# Reshaping a minibinder against a Mycobacteroides SRPBCC protein

The surface our binder covers is a patchwork of loops beside a helix, with exposed hydrophobic side chains and charged groups around the rim. It belongs to an SRPBCC family protein from Mycobacteroides, and the binder is a three-helix protein of 79 residues.

Target sequence, possibly a single domain: MPFIKRCYPASVDRVWSVFVGLEDPAPDEPGLWSFDATGYEPVVGKKFNLRCLPILGTRFNGNFDCKVIAVEPQKLWVTTLEAEASRGPSARWVQQVAFTDHYGGTILNWNLSGVQTADPHERFLYRFYSGSASQALTDLGNYLERTRPQLWQTAR

Starting binder: MKSDKELEREFNLIIKAYRAFFKSMARSNPEALKELLNEMKESYEESLSEYTDEDEKKRLKLLYKKLSDIIKDFISKLE

The structures you meet here are modeled, so read every effect on binding as a prediction.

At the outset, the binder's first helix lies against the target's Phe124 and Phe128, while its other helices gather around the target's loop from Pro54 to Gly57. At each step, a script mutates the incumbent, our best binder so far, and we compare the two.

## 1. E6Q

Carrying E6Q, the binder is predicted to attach more firmly, and this variant becomes the incumbent. Glu6, in the first helix, only grazes the target's Gly31; glutamine also brushes Pro27, while the binder's Leu36 loses its packing on Gly57. Such faint contacts explain little. Perhaps it helps to remove a negative charge near the target's acidic Asp28 and Glu29.

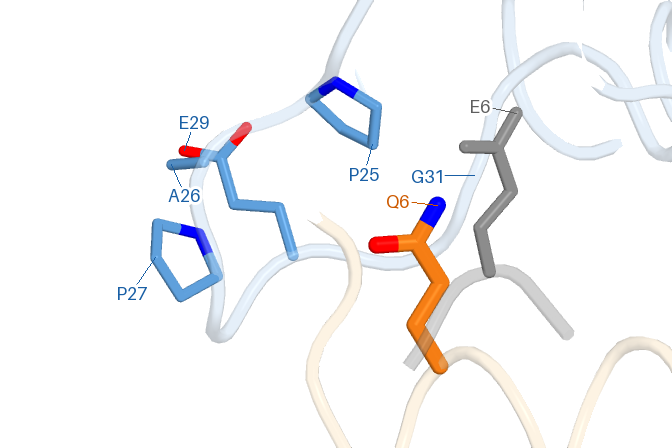
E6Q beside target Pro27, Glu29 and Gly31, with the old side chain gray, the new one orange and target residues blue. Each close-up shows one of several predicted models, with close polar atoms joined by dashes; a bond that most other predictions lack is treated as absent in the text.

## 2. K2L

Here K2L sharply lowers predicted binding, so the incumbent stays. Lys2, in the binder's opening loop, rests against the target's Asp36. With leucine, no reliable bound arrangement emerges. We can only infer that an acidic neighbor favors a positive side chain over a hydrocarbon.

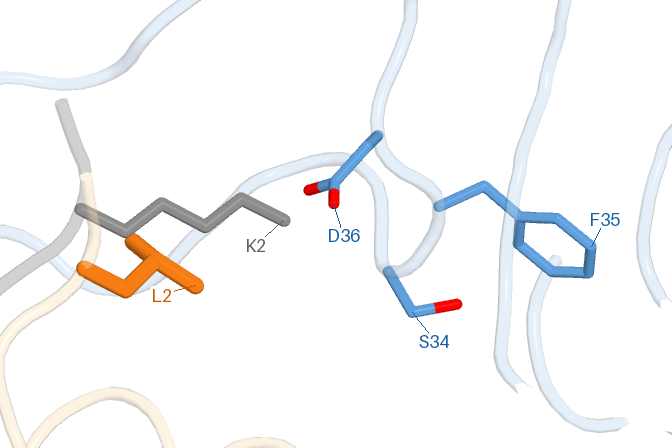
K2L near target Ser34, Phe35 and Asp36.

## 3. Y44W/E56D

Our model estimates that Y44W/E56D greatly diminishes binding, and we discard it. The binder's Tyr44, in the second helix, leans on the target's Leu56; its Glu56, in the third, has no lasting partner. The variant cannot be placed with confidence. Tryptophan may crowd the leucine, or aspartate may weaken the helix, but we cannot separate them.

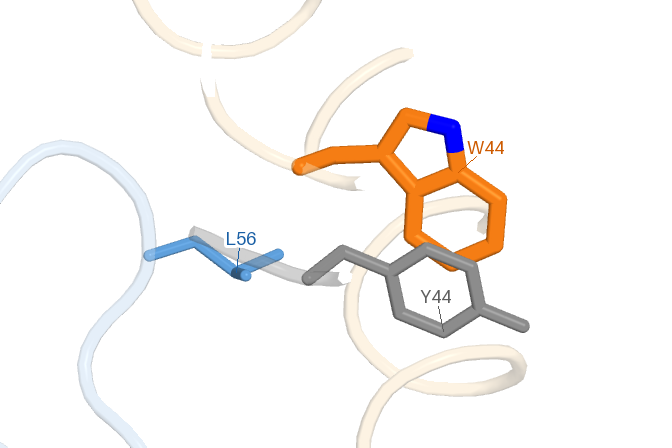
Y44W with target Leu56.

## 4. A17L

The A17L variant is thought to be better able to bind, and we carry it forward. Alanine, in the first helix, scarcely reaches the target's Phe128. Leucine settles against both Phe128 and Gly131, and the binder's Phe21 gains contact with the target's Arg127. Glycine leaves open space on a helix surface, which the larger hydrophobic side chain plausibly fills.

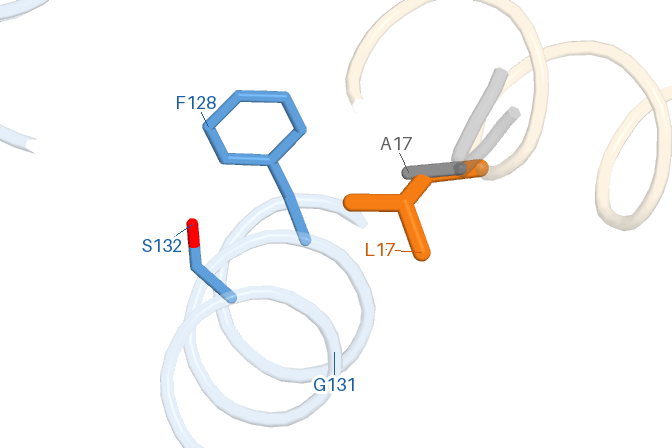
A17L facing target Phe128, Gly131 and Ser132.

## 5. I14V/L63N

The predicted consequence of I14V/L63N is much weaker binding, leaving the incumbent in place. Shortened to valine, binder position 14 trades the target's Phe128 for Leu53. In the third helix, Leu63 touches the target's Leu53 and Leu56, whereas asparagine keeps only Leu56. The whole binder shifts. Lost bulk and a polar amide among leucines could both contribute.

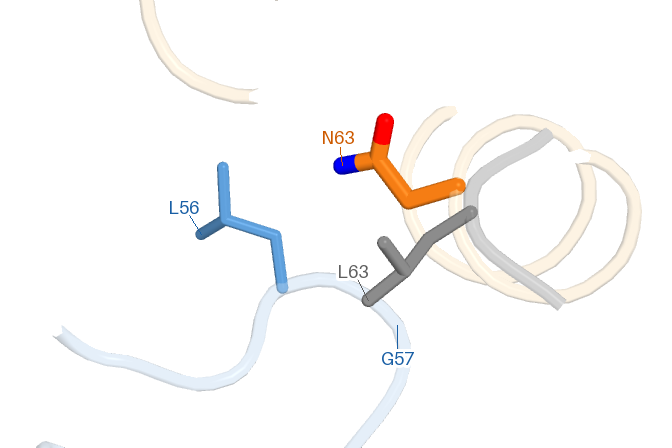
L63N near target Leu56 and Gly57.

## 6. L60M/L63P

With L60M/L63P, the binder is expected to attach far less firmly, so neither mutation survives. Together, these third-helix leucines cover the target's Leu53, Pro54 and Leu56. The variant finds no convincing placement. Proline is the natural suspect because it interrupts helical hydrogen bonding, though methionine is not tested alone.

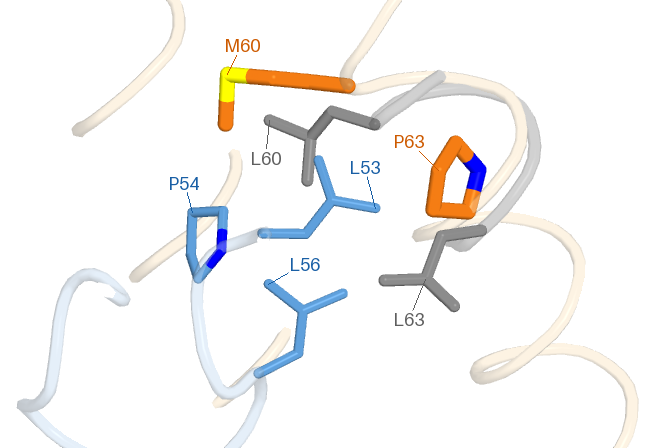
L60M/L63P beside target Leu53, Pro54 and Leu56.

## 7. K2L

Here K2L, applied to the incumbent carrying Leu17, lowers computed binding steeply and is dropped. This time we can see the exchange. Lysine forms a salt bridge with the target's Asp36; leucine lies against Phe35 and Asp36 but cannot pair with the charge. The added packing seems poor compensation.

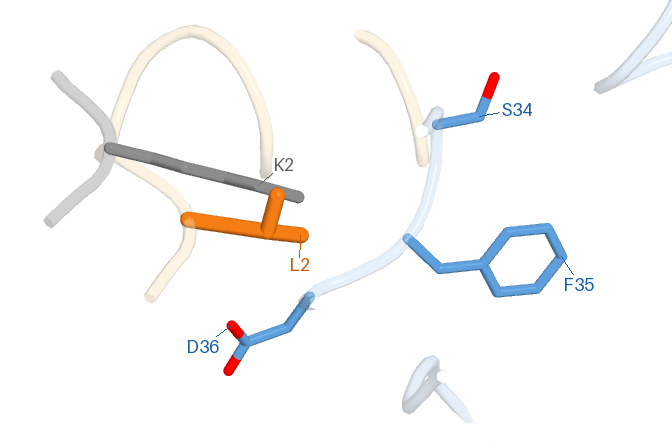
K2L against target Ser34, Phe35 and Asp36.

## 8. L36T/E39Y

By our model's estimate, L36T/E39Y diminishes binding severely, and we move on without it. In the binder's second helix, Leu36 skims the target's Gly57, and threonine loses even that. Glu39 sits against Gly57, while tyrosine reaches Thr58 and His121 as well. These contacts do not explain the loss; threonine may support the binder's fold less well.

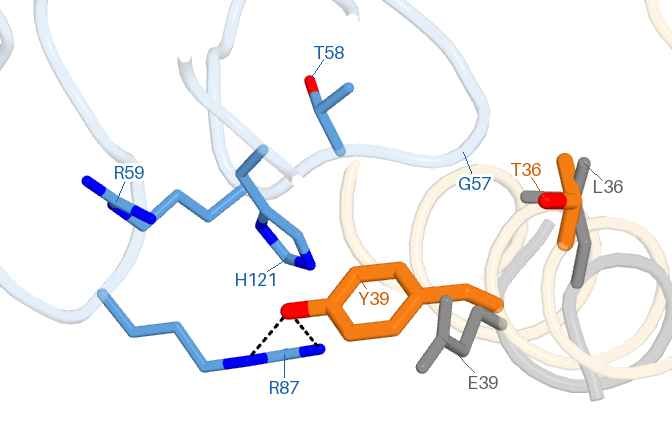
L36T/E39Y near target Gly57, Thr58 and His121.

## 9. E10Q/L13I

The E10Q/L13I variant is predicted to be better able to bind and takes over as incumbent. Both positions lie in the first helix. Glutamine keeps glutamate's packing on the target's Ser34 and adds a hydrogen bond to its backbone. Isoleucine, like leucine, meets the target's Gln135, and the binder's Phe11 picks up Leu53. An amide can donate a hydrogen bond where a carboxylate cannot, an appealing explanation, although the mutations share the credit.

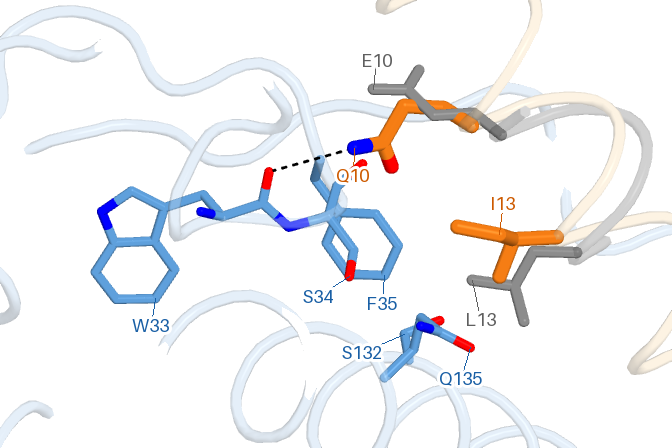
E10Q/L13I alongside target Ser34, Phe35 and Gln135.

## 10. Y18A/F21K

The modeled consequence of Y18A/F21K is greatly weakened binding; the incumbent holds. Tyr18 links two parts of the target, hydrogen bonding to the Leu56 backbone while contacting Phe124 and Phe128. Alanine retains only a glancing touch on Phe124. One turn along the helix, lysine still meets Phe124, but replaces a ring with a charged chain. Stripping both aromatics probably leaves this hydrophobic patch poorly covered.

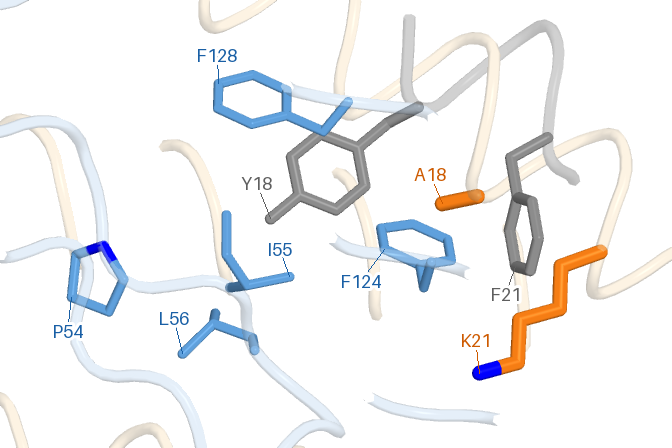
Y18A/F21K with target Leu56, Phe124 and Phe128.

## 11. K2L

Carrying K2L, the current binder is expected to attach much less firmly, and we keep the lysine. In this incumbent, Lys2 hydrogen bonds to the backbone of the target's Trp33 and Phe35. Leucine touches Asp36 and Cys52 but makes neither bond. Across three backgrounds, the lysine's partners vary, yet its charged, hydrogen-bonding tip appears consistently useful.

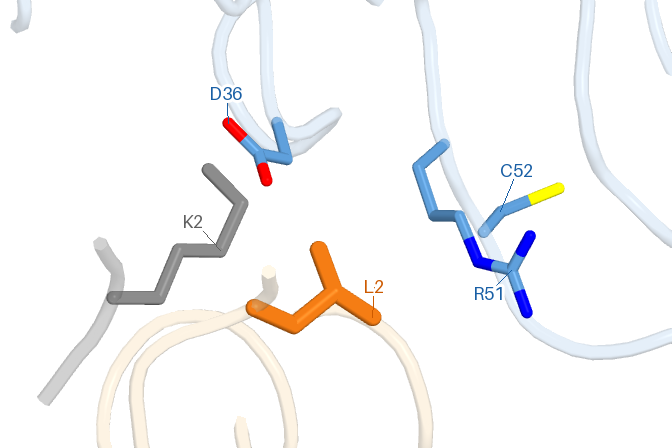
K2L near target Asp36, Arg51 and Cys52.

## 12. R9K/L17A

Here R9K/L17A cuts predicted binding heavily and is set aside. Arg9, in the first helix, rests on the target's Pro30 and forms a salt bridge with Asp139; lysine holds neither. Alanine at 17 gives up packing on the target's Phe128, Gly131 and Ser132. That reverses the gain of step 4, so it likely explains at least part of the loss.

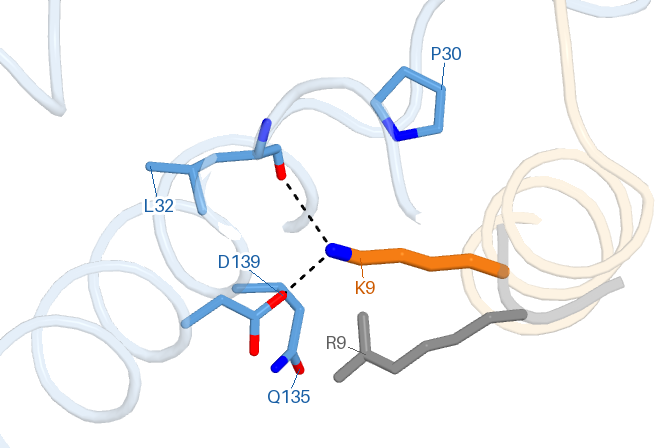
R9K near target Pro30, Gln135 and Asp139.

## 13. Y18L/Y51W

Our model estimates a large drop in binding for Y18L/Y51W, so the incumbent continues. Leucine at 18 touches the target's Ile55 and Phe124, but loses Phe128 and the bond to the Leu56 backbone. Tryptophan, in a binder loop, meets the target's Pro54 as Tyr51 does. The binder moves, and its Arg9 parts from Asp139. Hydrophobicity alone may be insufficient at 18, though tryptophan could also be responsible.

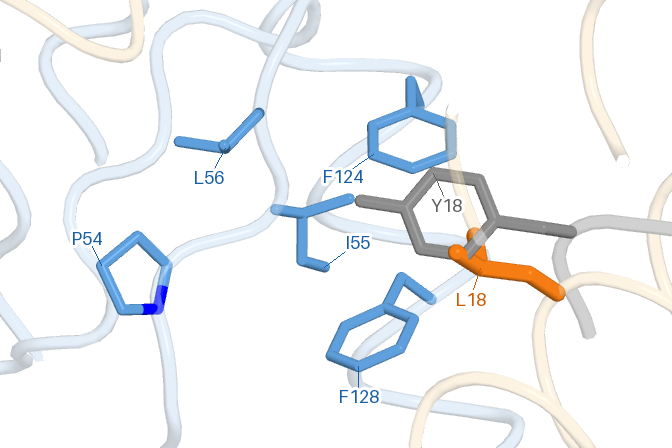
Y18L among target Ile55, Leu56, Phe124 and Phe128.

## 14. M40D

The M40D variant is thought to be far less able to bind, and we leave it behind. Met40, in the second helix, covers the target's Leu56 and Gly57. Aspartate hydrogen bonds to the backbone of Gly57 and Thr58, but abandons Leu56, and the binder shifts. Notice that new hydrogen bonds need not help: placing a charge at this hydrophobic site probably costs more than they return.

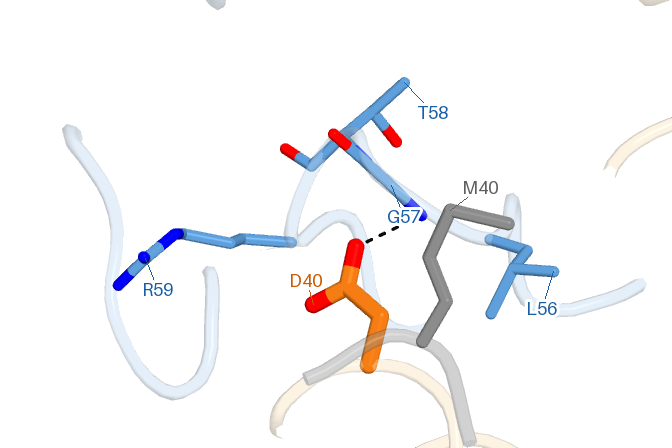
M40D beside target Leu56, Gly57 and Thr58.

## 15. S24D/Y64K

The computed consequence of S24D/Y64K is substantially weakened binding, with no change of incumbent. The binder's Ser24, in the first helix, just brushes the target's Arg127, and its Tyr64, in the third, lies against Leu56. The variant has no dependable bound structure to inspect. Aspartate might suit a nearby arginine, but lysine looks a poor substitute for a ring beside leucine.

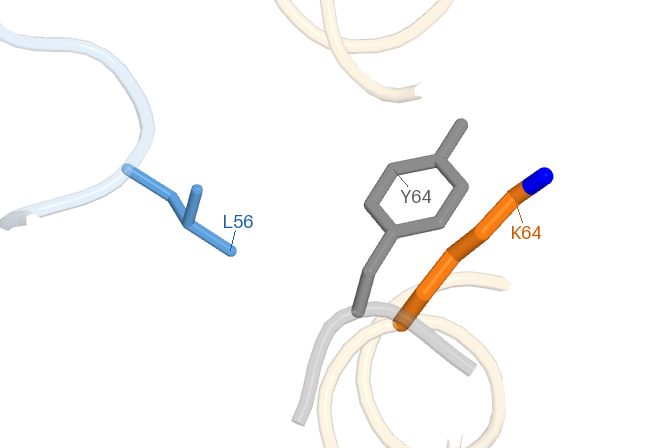
Y64K with target Leu56.

## 16. L7F/I14M

Carrying L7F/I14M, the binder should, by prediction, attach more firmly, giving us a new incumbent. Leu7 has no stable target contact, whereas phenylalanine reaches the target's Leu53. Methionine at 14 keeps isoleucine's contact with Phe128 and adds Leu53, although the binder's Phe11 lets go of that leucine. Either longer side chain, or both, may improve the first helix's hydrophobic fit.

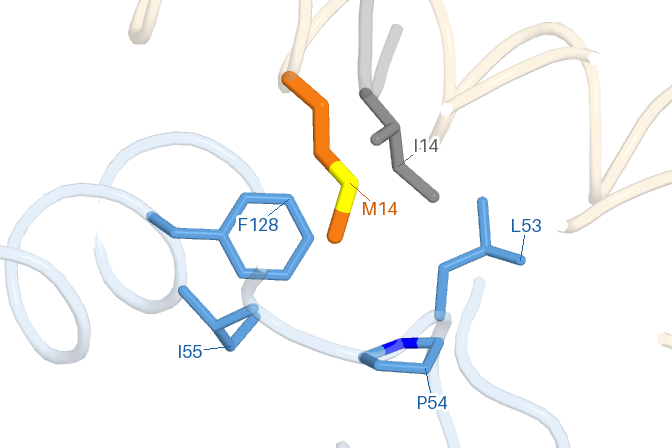
I14M between target Leu53 and Phe128.

## 17. E39R/E46F

Here E39R/E46F lowers predicted binding, and we retain both glutamates. Binder position 39 only grazes the target's Gly57, before and after. Farther along the second helix, Glu46 forms a salt bridge with the target's Arg87, which phenylalanine exchanges for packing on Ser86. The binder's Lys2 also loses its bridge to Asp36. Weaker charge pairing is a reasonable reading.

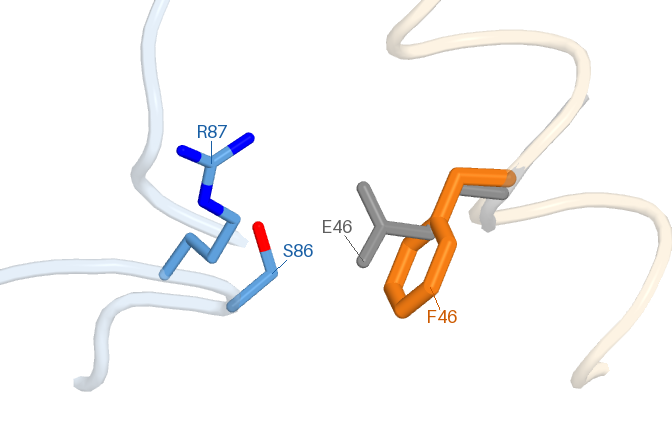
E46F next to target Ser86 and Arg87.

## 18. R9K/E39A

Our model estimates that R9K/E39A leaves binding about the same, and the incumbent stands. Lysine loses the target's Pro30 but this time preserves the salt bridge with Asp139. Alanine, like Glu39, makes only a passing contact with the target's Gly57. Lysine can evidently serve at 9 in this setting, which points further toward L17A as the trouble in step 12.

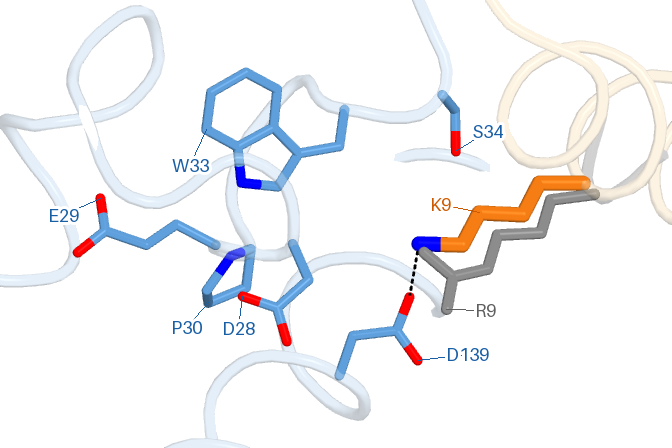
R9K near target Pro30 and Asp139.

## 19. F21Y/M40I

The F21Y/M40I variant is thought to be better able to bind, and we adopt it. Tyrosine preserves the aromatic contact with the target's Phe124. Isoleucine keeps the target's Leu56 while releasing Gly57. The binder's Leu60 and Leu67 now meet Leu56 too, as Tyr64 withdraws. Repacking around that leucine may underlie the gain, but neither mutation is isolated.

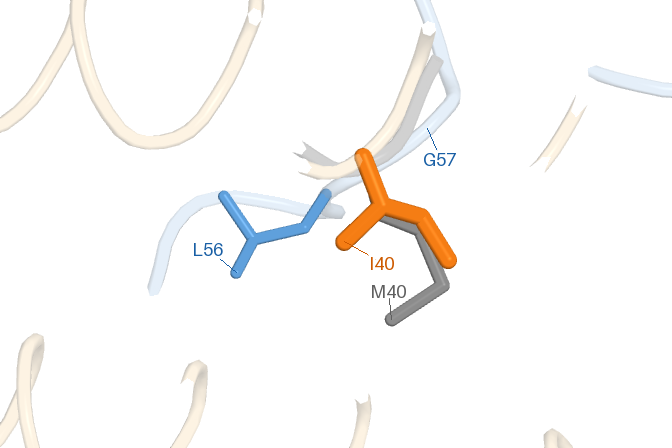
M40I with target Leu56 and Gly57.

## What this target wants

The best design overall carries E6Q/L7F/E10Q/L13I/I14M/A17L/F21Y/M40I. It is predicted to bind far better than the starting binder, with a confidently modeled interface.

Final binder: MKSDKQFERQFNIMIKLYRAYFKSMARSNPEALKELLNEIKESYEESLSEYTDEDEKKRLKLLYKKLSDIIKDFISKLE

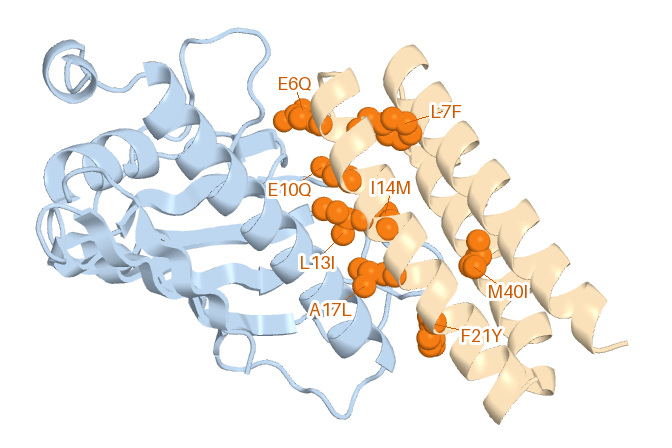
The final complex, with the target pale blue, the binder pale orange and side chains that differ from the start as orange spheres.

The predictions favor generous hydrophobic cover over two neighboring patches. On the target's helix, Phe124 and Phe128 are met by the binder's Ile13, Met14, Leu17, Tyr18 and Tyr21, with leucine preferred over alanine at 17. On the target's loop, Leu53 takes the binder's Phe7, Met14 and Leu63, while Leu56 is enclosed by Ile40, Tyr44, Leu60, Leu63 and Leu67. Tyrosine seems well suited to position 18, offering both a ring and a hydrogen bond to that loop's backbone.

Around the rim, the predictions favor matched polar groups on the binder: lysine at 2 near the target's Asp36, a positive charge at 9 for Asp139, and glutamate at 46 for Arg87. Neutral glutamine is favored at 6 and appears useful at 10, where it bonds to the target's backbone.

They argue against leucine at 2, shrinking the central hydrophobic side chains, placing charged or polar groups against the target's Leu56, and putting proline in the third helix. Where those cautions rest on paired mutations, hold them more loosely.